# Nanobody mutations at an acidic surface of a Clostridium DUF45 protein

A surface that mixes carboxylates with aromatic and aliphatic groups poses a chemical problem: a binder must cover the nonpolar parts without stripping water from charges it cannot compensate. The target, a DUF45 domain-containing protein from Clostridium, presented such a site across its helices and loops. All structures and binding effects described here were computed, and experiments might show otherwise.

Target sequence: MSGISMCLEQTPEVDYLKYSFLNSYDICNRVDLNEYYTYYNYLYFQDTLTPVDFIEIRWNDLLGDLAGMCTKTYSGTIIELNPIYLNKYPEEFPSIIVHEMIHLITLDHGDRFLEEVERISKLGLEINVYCKHNLSVEG

Starting nanobody sequence: EVQLVESGGGLVQPGGSLTLSCAASGFTFSGYSMAWYRQAPGKKRELVAYINIAGQDAYMKSVKGRFTISRDNAKNSVYLQMNSLRAEDTAVYYCAARIPGRTSWYWGQGTLVTVSS

Here is the predicted structure of the unmutated complex.
Amino acid sequence: MSGISMCLEQTPEVDYLKYSFLNSYDICNRVDLNEYYTYYNYLYFQDTLTPVDFIEIRWNDLLGDLAGMCTKTYSGTIIELNPIYLNKYPEEFPSIIVHEMIHLITLDHGDRFLEEVERISKLGLEINVYCKHNLSVEG
Amino acid sequence: EVQLVESGGGLVQPGGSLTLSCAASGFTFSGYSMAWYRQAPGKKRELVAYINIAGQDAYMKSVKGRFTISRDNAKNSVYLQMNSLRAEDTAVYYCAARIPGRTSWYWGQGTLVTVSS
Repeated sequence: MSGISMCLEQTPEVDYLKYSFLNSYDICNRVDLNEYYTYYNYLYFQDTLTPVDFIEIRWNDLLGDLAGMCTKTYSGTIIELNPIYLNKYPEEFPSIIVHEMIHLITLDHGDRFLEEVERISKLGLEINVYCKHNLSVEG
Repeated sequence: EVQLVESGGGLVQPGGSLTLSCAASGFTFSGYSMAWYRQAPGKKRELVAYINIAGQDAYMKSVKGRFTISRDNAKNSVYLQMNSLRAEDTAVYYCAARIPGRTSWYWGQGTLVTVSS
């Protein structure tokens, strides 16, 4: 009964990541974005997105009204999250980072994006498509 | 017990080709993303090529177009075809299996590739 394949949900490392963002007084110093990218790639994308080693994911406190951003550059893809917003609304962290991860598949908010939102909702995560006004930290 | 056993390393001239193989045991192979890392003397270990459970592959920039990763789930094996080898490809190459949901890996012992004129 002690199968290794059955123990992933109960490993201390998996349990730690599930909720650790909620205790983030200073989220950019407490939350490891590479670990969460990898964890959410596994949970919500069945590990089909590019490995974190091949992208850059970082905090950016200069995003203004945006909670996050995904940018394709000639040197690679960059995902950025707004720590000012997420310090105020740490419960939004999973939806914000996963929203930007969908942009690795499609850059706009068209049908392909909405298909991913619906699929991921069935896995238990609600993702806001257009949340700039509600997610702004400038208010 | 997780085991990853690399083979196929050796000495090759610049411009030559090698195929590395990695035989896996001790876990459900088809449920793990697999990779090749390399480490040259005095450098950090770096991801060379990656293949997920759906068979989609990715490569570091310097090897894209020259190296091809593949997997055979029936043989519990992952391969690295290395073409157009250069002196800078000289390194110990490691097979790796990614622990699901983590940035940690199970590691093989490595196989040495030397590209020398």

In the starting model, the binder's S33 and Y50 hydrogen-bonded to target D47, its N52 bonded to the backbone of that residue, and its R98 formed a salt bridge with the carboxylate. Further along the same target loop, P51, D53 and F54 lay against binder L47, while binder Y37 hydrogen-bonded to D53. CDR3 rested on the target's helical residues T38 and Y42. Each variant was made from, and compared with, the best design up to that point, called the reference.

## CDR3 and the target surface around Y42 and D47

S33D/P100V/G101D altered the CDR1 serine bonded to target D47, the CDR3 proline resting on target Y42, and a glycine that grazed target T38, Y39 and Y42. With these mutations installed, the binder was predicted to be far inferior. It could not be placed reliably on the target. Added carboxylates near an acidic surface may have been repelled, but their effect was not separated from that of the valine.

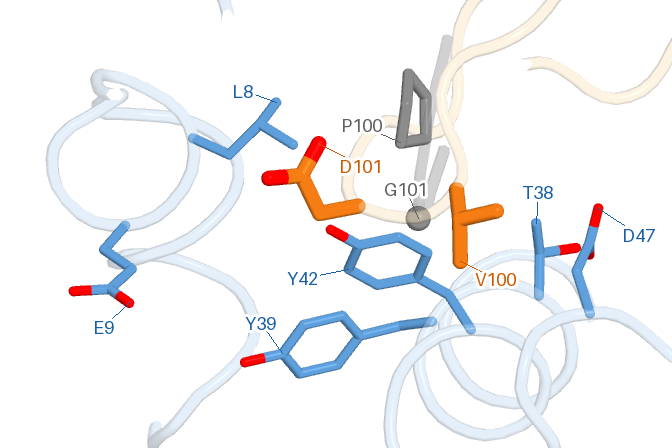
P100V and G101D are laid onto the reference pose near target T38, Y39, Y42 and D47, with old side chains gray, new ones orange and target residues blue. In every panel, a dashed line is a polar contact in that particular model; the text goes by what most predictions agree on, which may be fewer bonds.

P100V alone replaced the ring lying against target Y42. In the model, it rendered the binder much less sticky toward the target, and the bound arrangement was uncertain. Since valine is also small and nonpolar, proline's particular shape or its restraint of the CDR3 backbone probably mattered more than hydrophobicity.

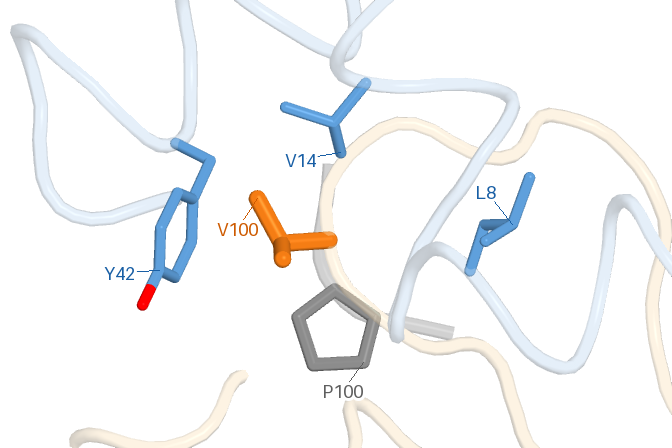
P100V is shown with target L8, V14 and Y42.

R98Y/P100Y/R102Y put tyrosines in place of the arginine paired with target D47, the proline on target Y42, and an arginine that brushed target L17 and T38. This variant was flagged as probably binding far more loosely than the reference. No dependable pose emerged. Lost charge pairing, lost loop rigidity and added bulk were all plausible causes.

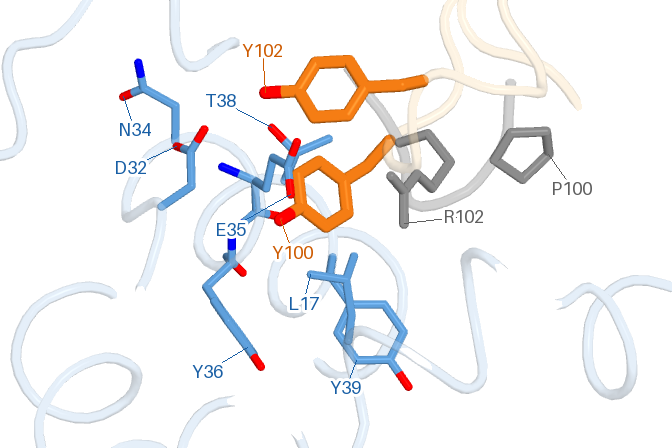
P100Y and R102Y are overlaid on the reference pose beside target L17, E35, T38 and Y39.

R98Y by itself exchanged the CDR3 partner of target D47 for a neutral aromatic residue. Given this mutation, predicted binding dropped steeply. The tyrosine's contacts could not be established, but it cannot form a salt bridge, which likely accounted for the loss.

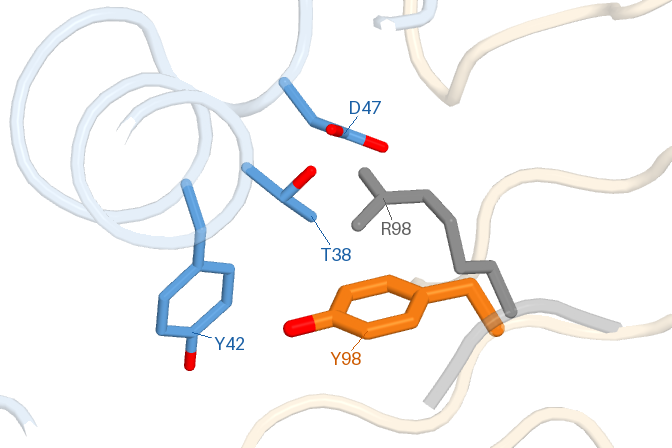
R98Y is laid onto the reference pose near target T38, Y42 and D47.

## CDR2 and the target loop from D47 to F54

Y59N shortened a CDR2 residue that had only marginal contact with target F54. On this prediction, the mutation would make binding weaker. The pose was uncertain, and so faint an original contact did not explain the result. The tyrosine may have supported the nanobody's own local structure.

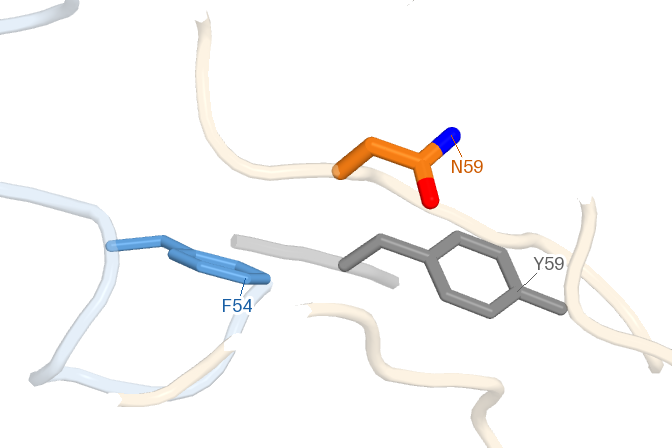
Y59N is shown beside target F54.

N52R/G101S replaced the CDR2 asparagine bonded to the backbone of target D47 and the glycine near target T38, Y39 and Y42. The computed consequence was weakened binding, with no well-defined complex. A long arginine might not reproduce asparagine's short-range hydrogen bond, even near an acidic residue, though the serine could also have contributed.

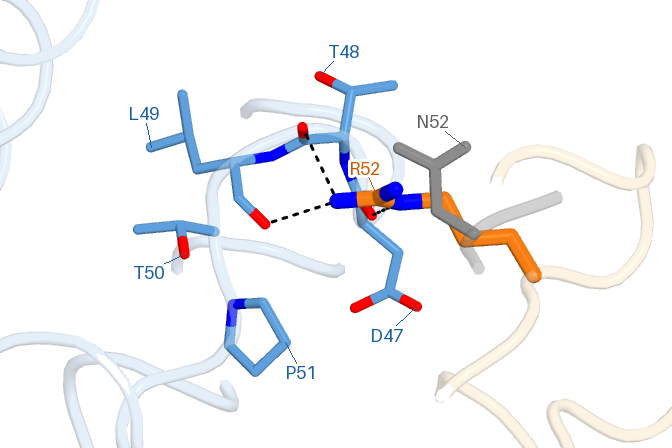
N52R is shown along the target loop from D47 to P51.

N52S/G101D changed the same positions, placing a shorter polar group by the backbone of target D47 and an acid by the target helix. With this pair installed, the model rated the binder far inferior and gave it no trustworthy placement. Serine may have fallen short of the backbone, and aspartate may have brought unwelcome charge and bulk. The starting design remained the reference.

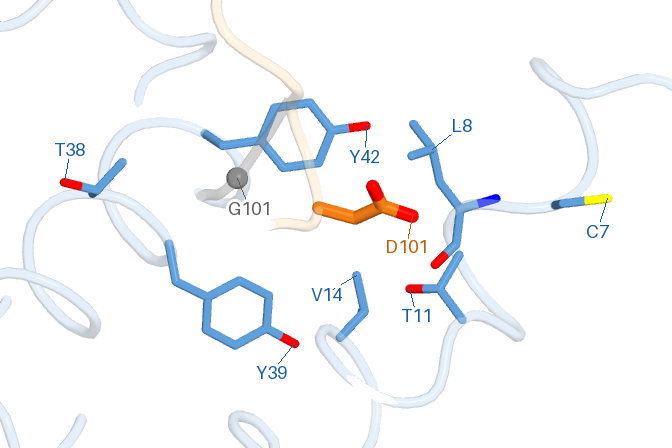
G101D is overlaid on the reference pose among target L8, T11, T38, Y39 and Y42.

## The interface rim and the target helices at E13 and N34 to T38

D57T/R102L removed a CDR2 acid with no persistent target contact and the CDR3 arginine that brushed target L17 and T38. In the model, the pair rendered the binder stickier toward the target. Binder L102 lay against target E13, while T57 still lacked a steady partner. Elsewhere, binder A58 gained contact with target P51, and binder M60 with target F54. Leucine may have suited the aliphatic stem of the glutamate, and losing an acid may have let CDR2 settle closer, but neither effect was isolated. Both mutations were carried forward.

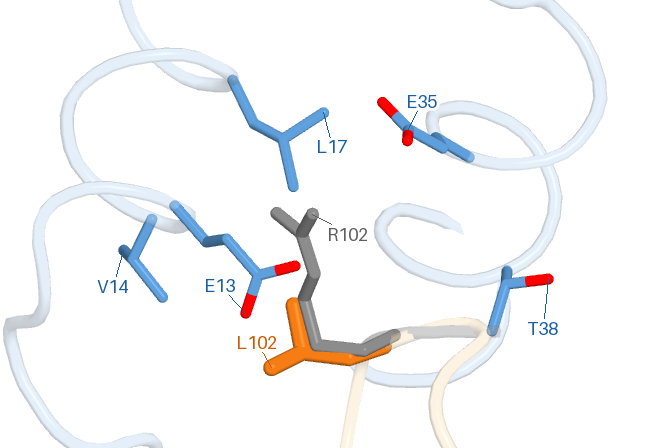
R102L is shown with target E13, V14, L17, E35 and T38.

G31S/Q56N/T103L changed a CDR1 glycine that grazed target M6, a CDR2 glutamine resting on target T48, and a CDR3 threonine against target E35 and T38. The prediction flagged this variant as probably tighter than the reference. Binder L103 kept the threonine's contacts and also reached target N34, whereas binder S31 had no steady contact and N56 only skimmed target T48. Broader coverage of the helix by leucine was a plausible explanation, although the mutations were tested only together. This variant became the reference.

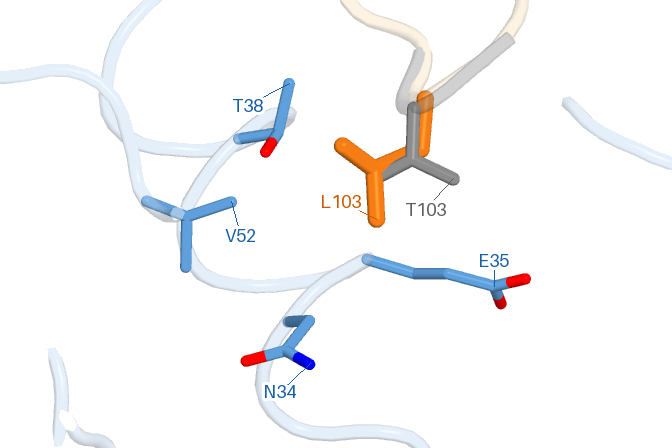
T103L is shown with target N34, E35, T38 and V52.

## The partners of target D47 and the adjoining CDR3 loop

R98Y was next made in this background, where the arginine both paired with target D47 and lay against target T38. Modelled binding fell sharply, and again no reliable pose was found. The added packing elsewhere apparently could not substitute for the arginine.

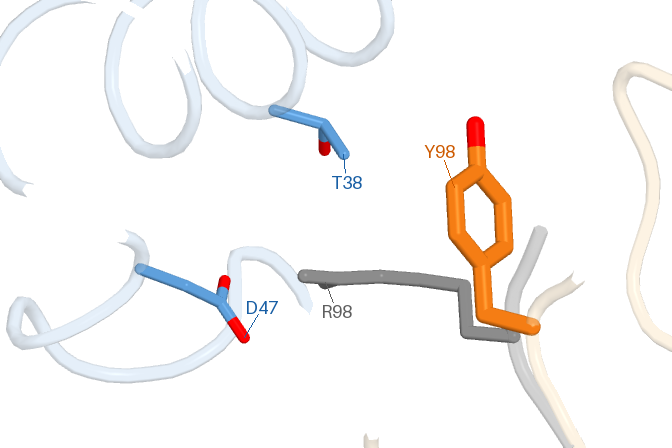
R98Y is laid onto the reference pose beside target T38 and D47.

Y50Q/G101E replaced the CDR2 tyrosine that hydrogen-bonded to target D47 and covered both D47 and P51, along with the glycine near target T38, Y39 and Y42. On this prediction, the pair would make binding much weaker. In a shifted pose, binder Q50 retained only the P51 contact and E101 scarcely reached target Y42. Binder Y37 lost its bond to target D53, and binder L102 and L103 parted from target E13 and N34, respectively. Either the missing ring or the added acid could have displaced the binder.

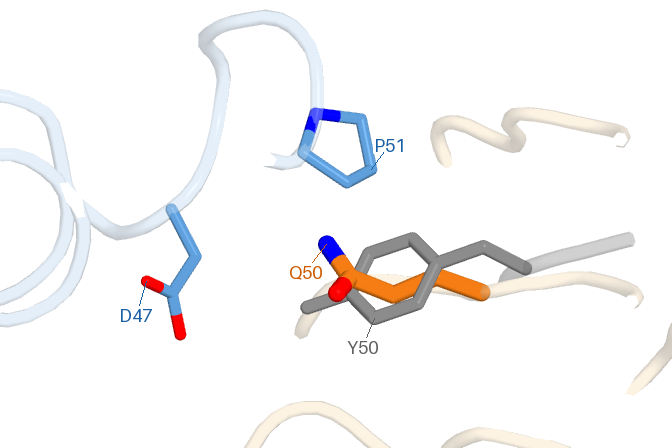
Y50Q is shown with target D47 and P51.

L102R/L103S put polar residues in place of the leucine on target E13 and the leucine on target N34, E35 and T38. The predicted consequence was greatly weakened binding. Binder R102 lay against target V14, with no salt bridge to the nearby acids, and S103 made only glancing contact with the helix. Together with the earlier leucine variants, this suggested that this part of CDR3 benefited from nonpolar packing.

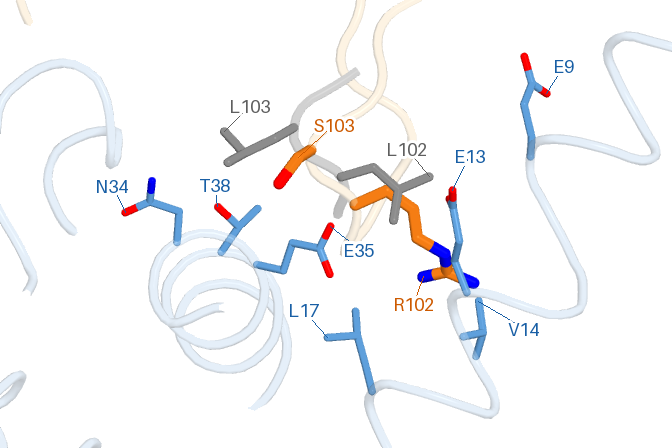
L102R and L103S are shown with target E13, V14, N34, E35 and T38.

R98K kept the positive charge of the residue that paired with target D47 and rested on target T38. With lysine installed, the binder was expected to be far inferior. K98 formed no salt bridge and hardly met T38, and binder A58 lost contact with target P51. Charge alone thus seemed insufficient. Arginine's longer reach and flat guanidinium group, which can donate several hydrogen bonds, probably mattered.

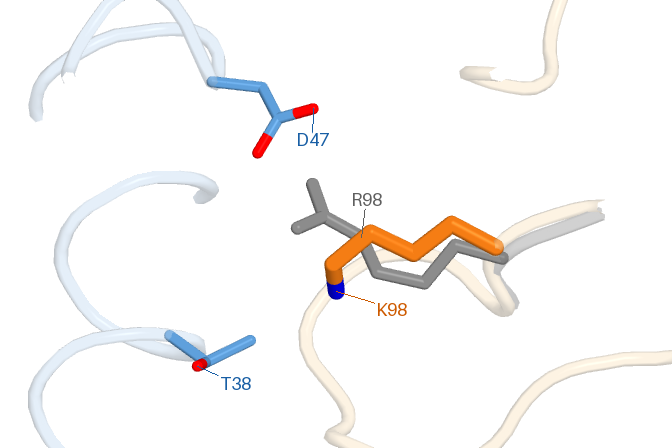
R98K is shown with target T38 and D47.

P100V/G101I/L102N rewrote the proline on target Y42, the lightly contacting glycine beside it, and the leucine on target E13. These mutations rendered the modelled binder much less sticky. The pose moved, with binder V100 and N102 still on their respective partners. Binder I101 lay against target E9 and T11 and made a backbone hydrogen bond to T11, and binder S33 bonded to target Y42. However, binder L103 lost target N34 and T38. The reshaped loop appeared to have gained new contacts at the expense of more valuable ones.

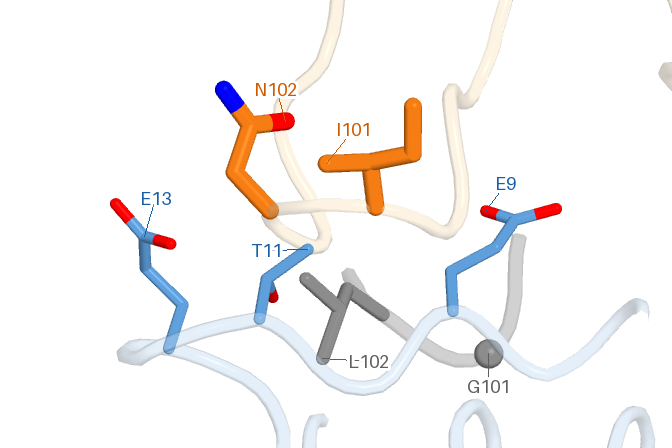
G101I and L102N are shown near target E9, T11 and E13, with the reference binder laid onto the variant's pose.

## CDR2 over target T50, P51 and F54

A58W enlarged a CDR2 side chain whose methyl group touched target P51 and F54. The model flagged it as probably binding more tightly than the reference. W58 covered both residues as well as target T50, and the pose shifted. Binder Y50 gained target F54 but lost its hydrogen bond to target D47, while binder R98 now formed its salt bridge with target D53. Binder Y37 gave up its bond to D53, and binder L47 left target P51. A broad indole against proline and phenylalanine rings likely buried enough nonpolar surface to help outweigh these losses. A58W was carried forward.

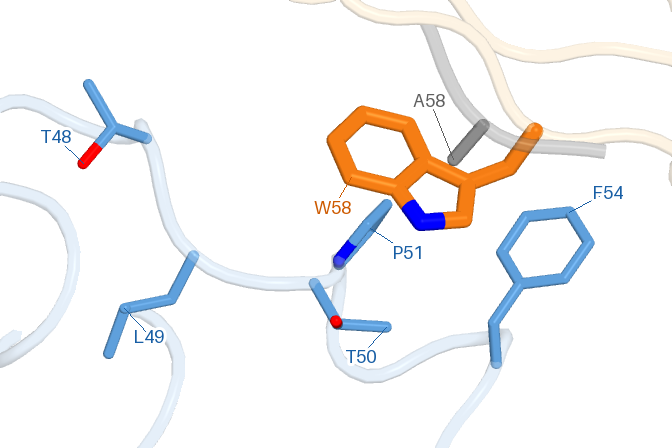
A58W is shown with target T48, L49, T50, P51 and F54.

W58Y substituted a smaller aromatic group for the indole on target T50, P51 and F54. Given this mutation, predicted binding stayed about level. Tyrosine touched the same residues, suggesting that an aromatic face mattered more than the particular ring. The reference kept W58.

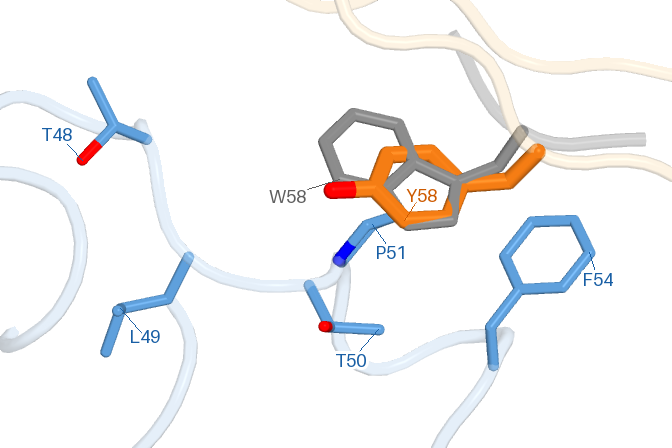
W58Y is shown with target T48, L49, T50, P51 and F54.

## CDR3 between target D53 and the helices

R98F/L103W placed aromatic residues at the arginine now paired with target D53 and the leucine on target N34, E35 and T38. On this prediction, the pair would make binding weaker. Binder F98 lay against target Y42, and W103 spread over target L8, E13, L17, E35, T38 and Y39. The pose shifted, restoring the hydrogen bonds from binder Y37 and Y50 to target D53 and D47, respectively, and the contact of binder L47 with target P51. Binder Y50 left target F54. Loss of the salt bridge may have outweighed the added packing, consistent with the other R98 replacements, although the tryptophan's own effect was unresolved. Neither mutation was kept.

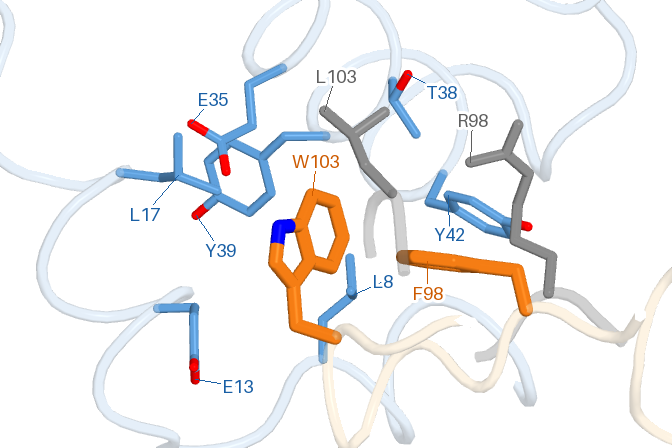
R98F and L103W are shown near target L8, E13, L17, E35, T38, Y39 and Y42, with the reference binder laid onto the variant's pose.

## The whole interface

The best design overall carried G31S/Q56N/D57T/A58W/R102L/T103L. It was predicted to bind far better than the starting nanobody, and its interface was modelled with confidence.

Final sequence: EVQLVESGGGLVQPGGSLTLSCAASGFTFSSYSMAWYRQAPGKKRELVAYINIAGNTWYMKSVKGRFTISRDNAKNSVYLQMNSLRAEDTAVYYCAARIPGLLSWYWGQGTLVTVSS

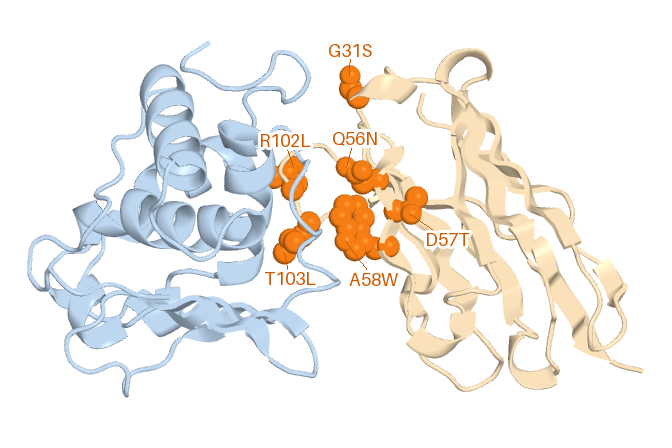
The final complex is shown with the target pale blue, the binder pale orange and the side chains that differ from the start as orange spheres.

The predictions favored a binder that covered both the target loop and the neighboring helical surface. On the loop, they favored an aromatic residue at binder position 58, tryptophan or tyrosine, over target T50, P51 and F54, with binder Y50 and L47 completing the packing. On the helices, they favored binder P100 against target Y42 and leucines at binder positions 102 and 103, although the leucines were assessed only alongside other mutations. Binder position 98 called for arginine, paired with target D47 or, in the final pose, D53.

The predictions disfavored lysine or tyrosine at binder position 98, valine at 100, asparagine at 59 and a polar pair at 102 and 103. Every variant that added an acid or replaced binder G101 also ranked lower, though always with other mutations present, so keeping that glycine and avoiding new carboxylates was the cautious reading. Additional contacts did not improve predicted binding when they came with loss of the arginine or of the grip on target N34 and T38.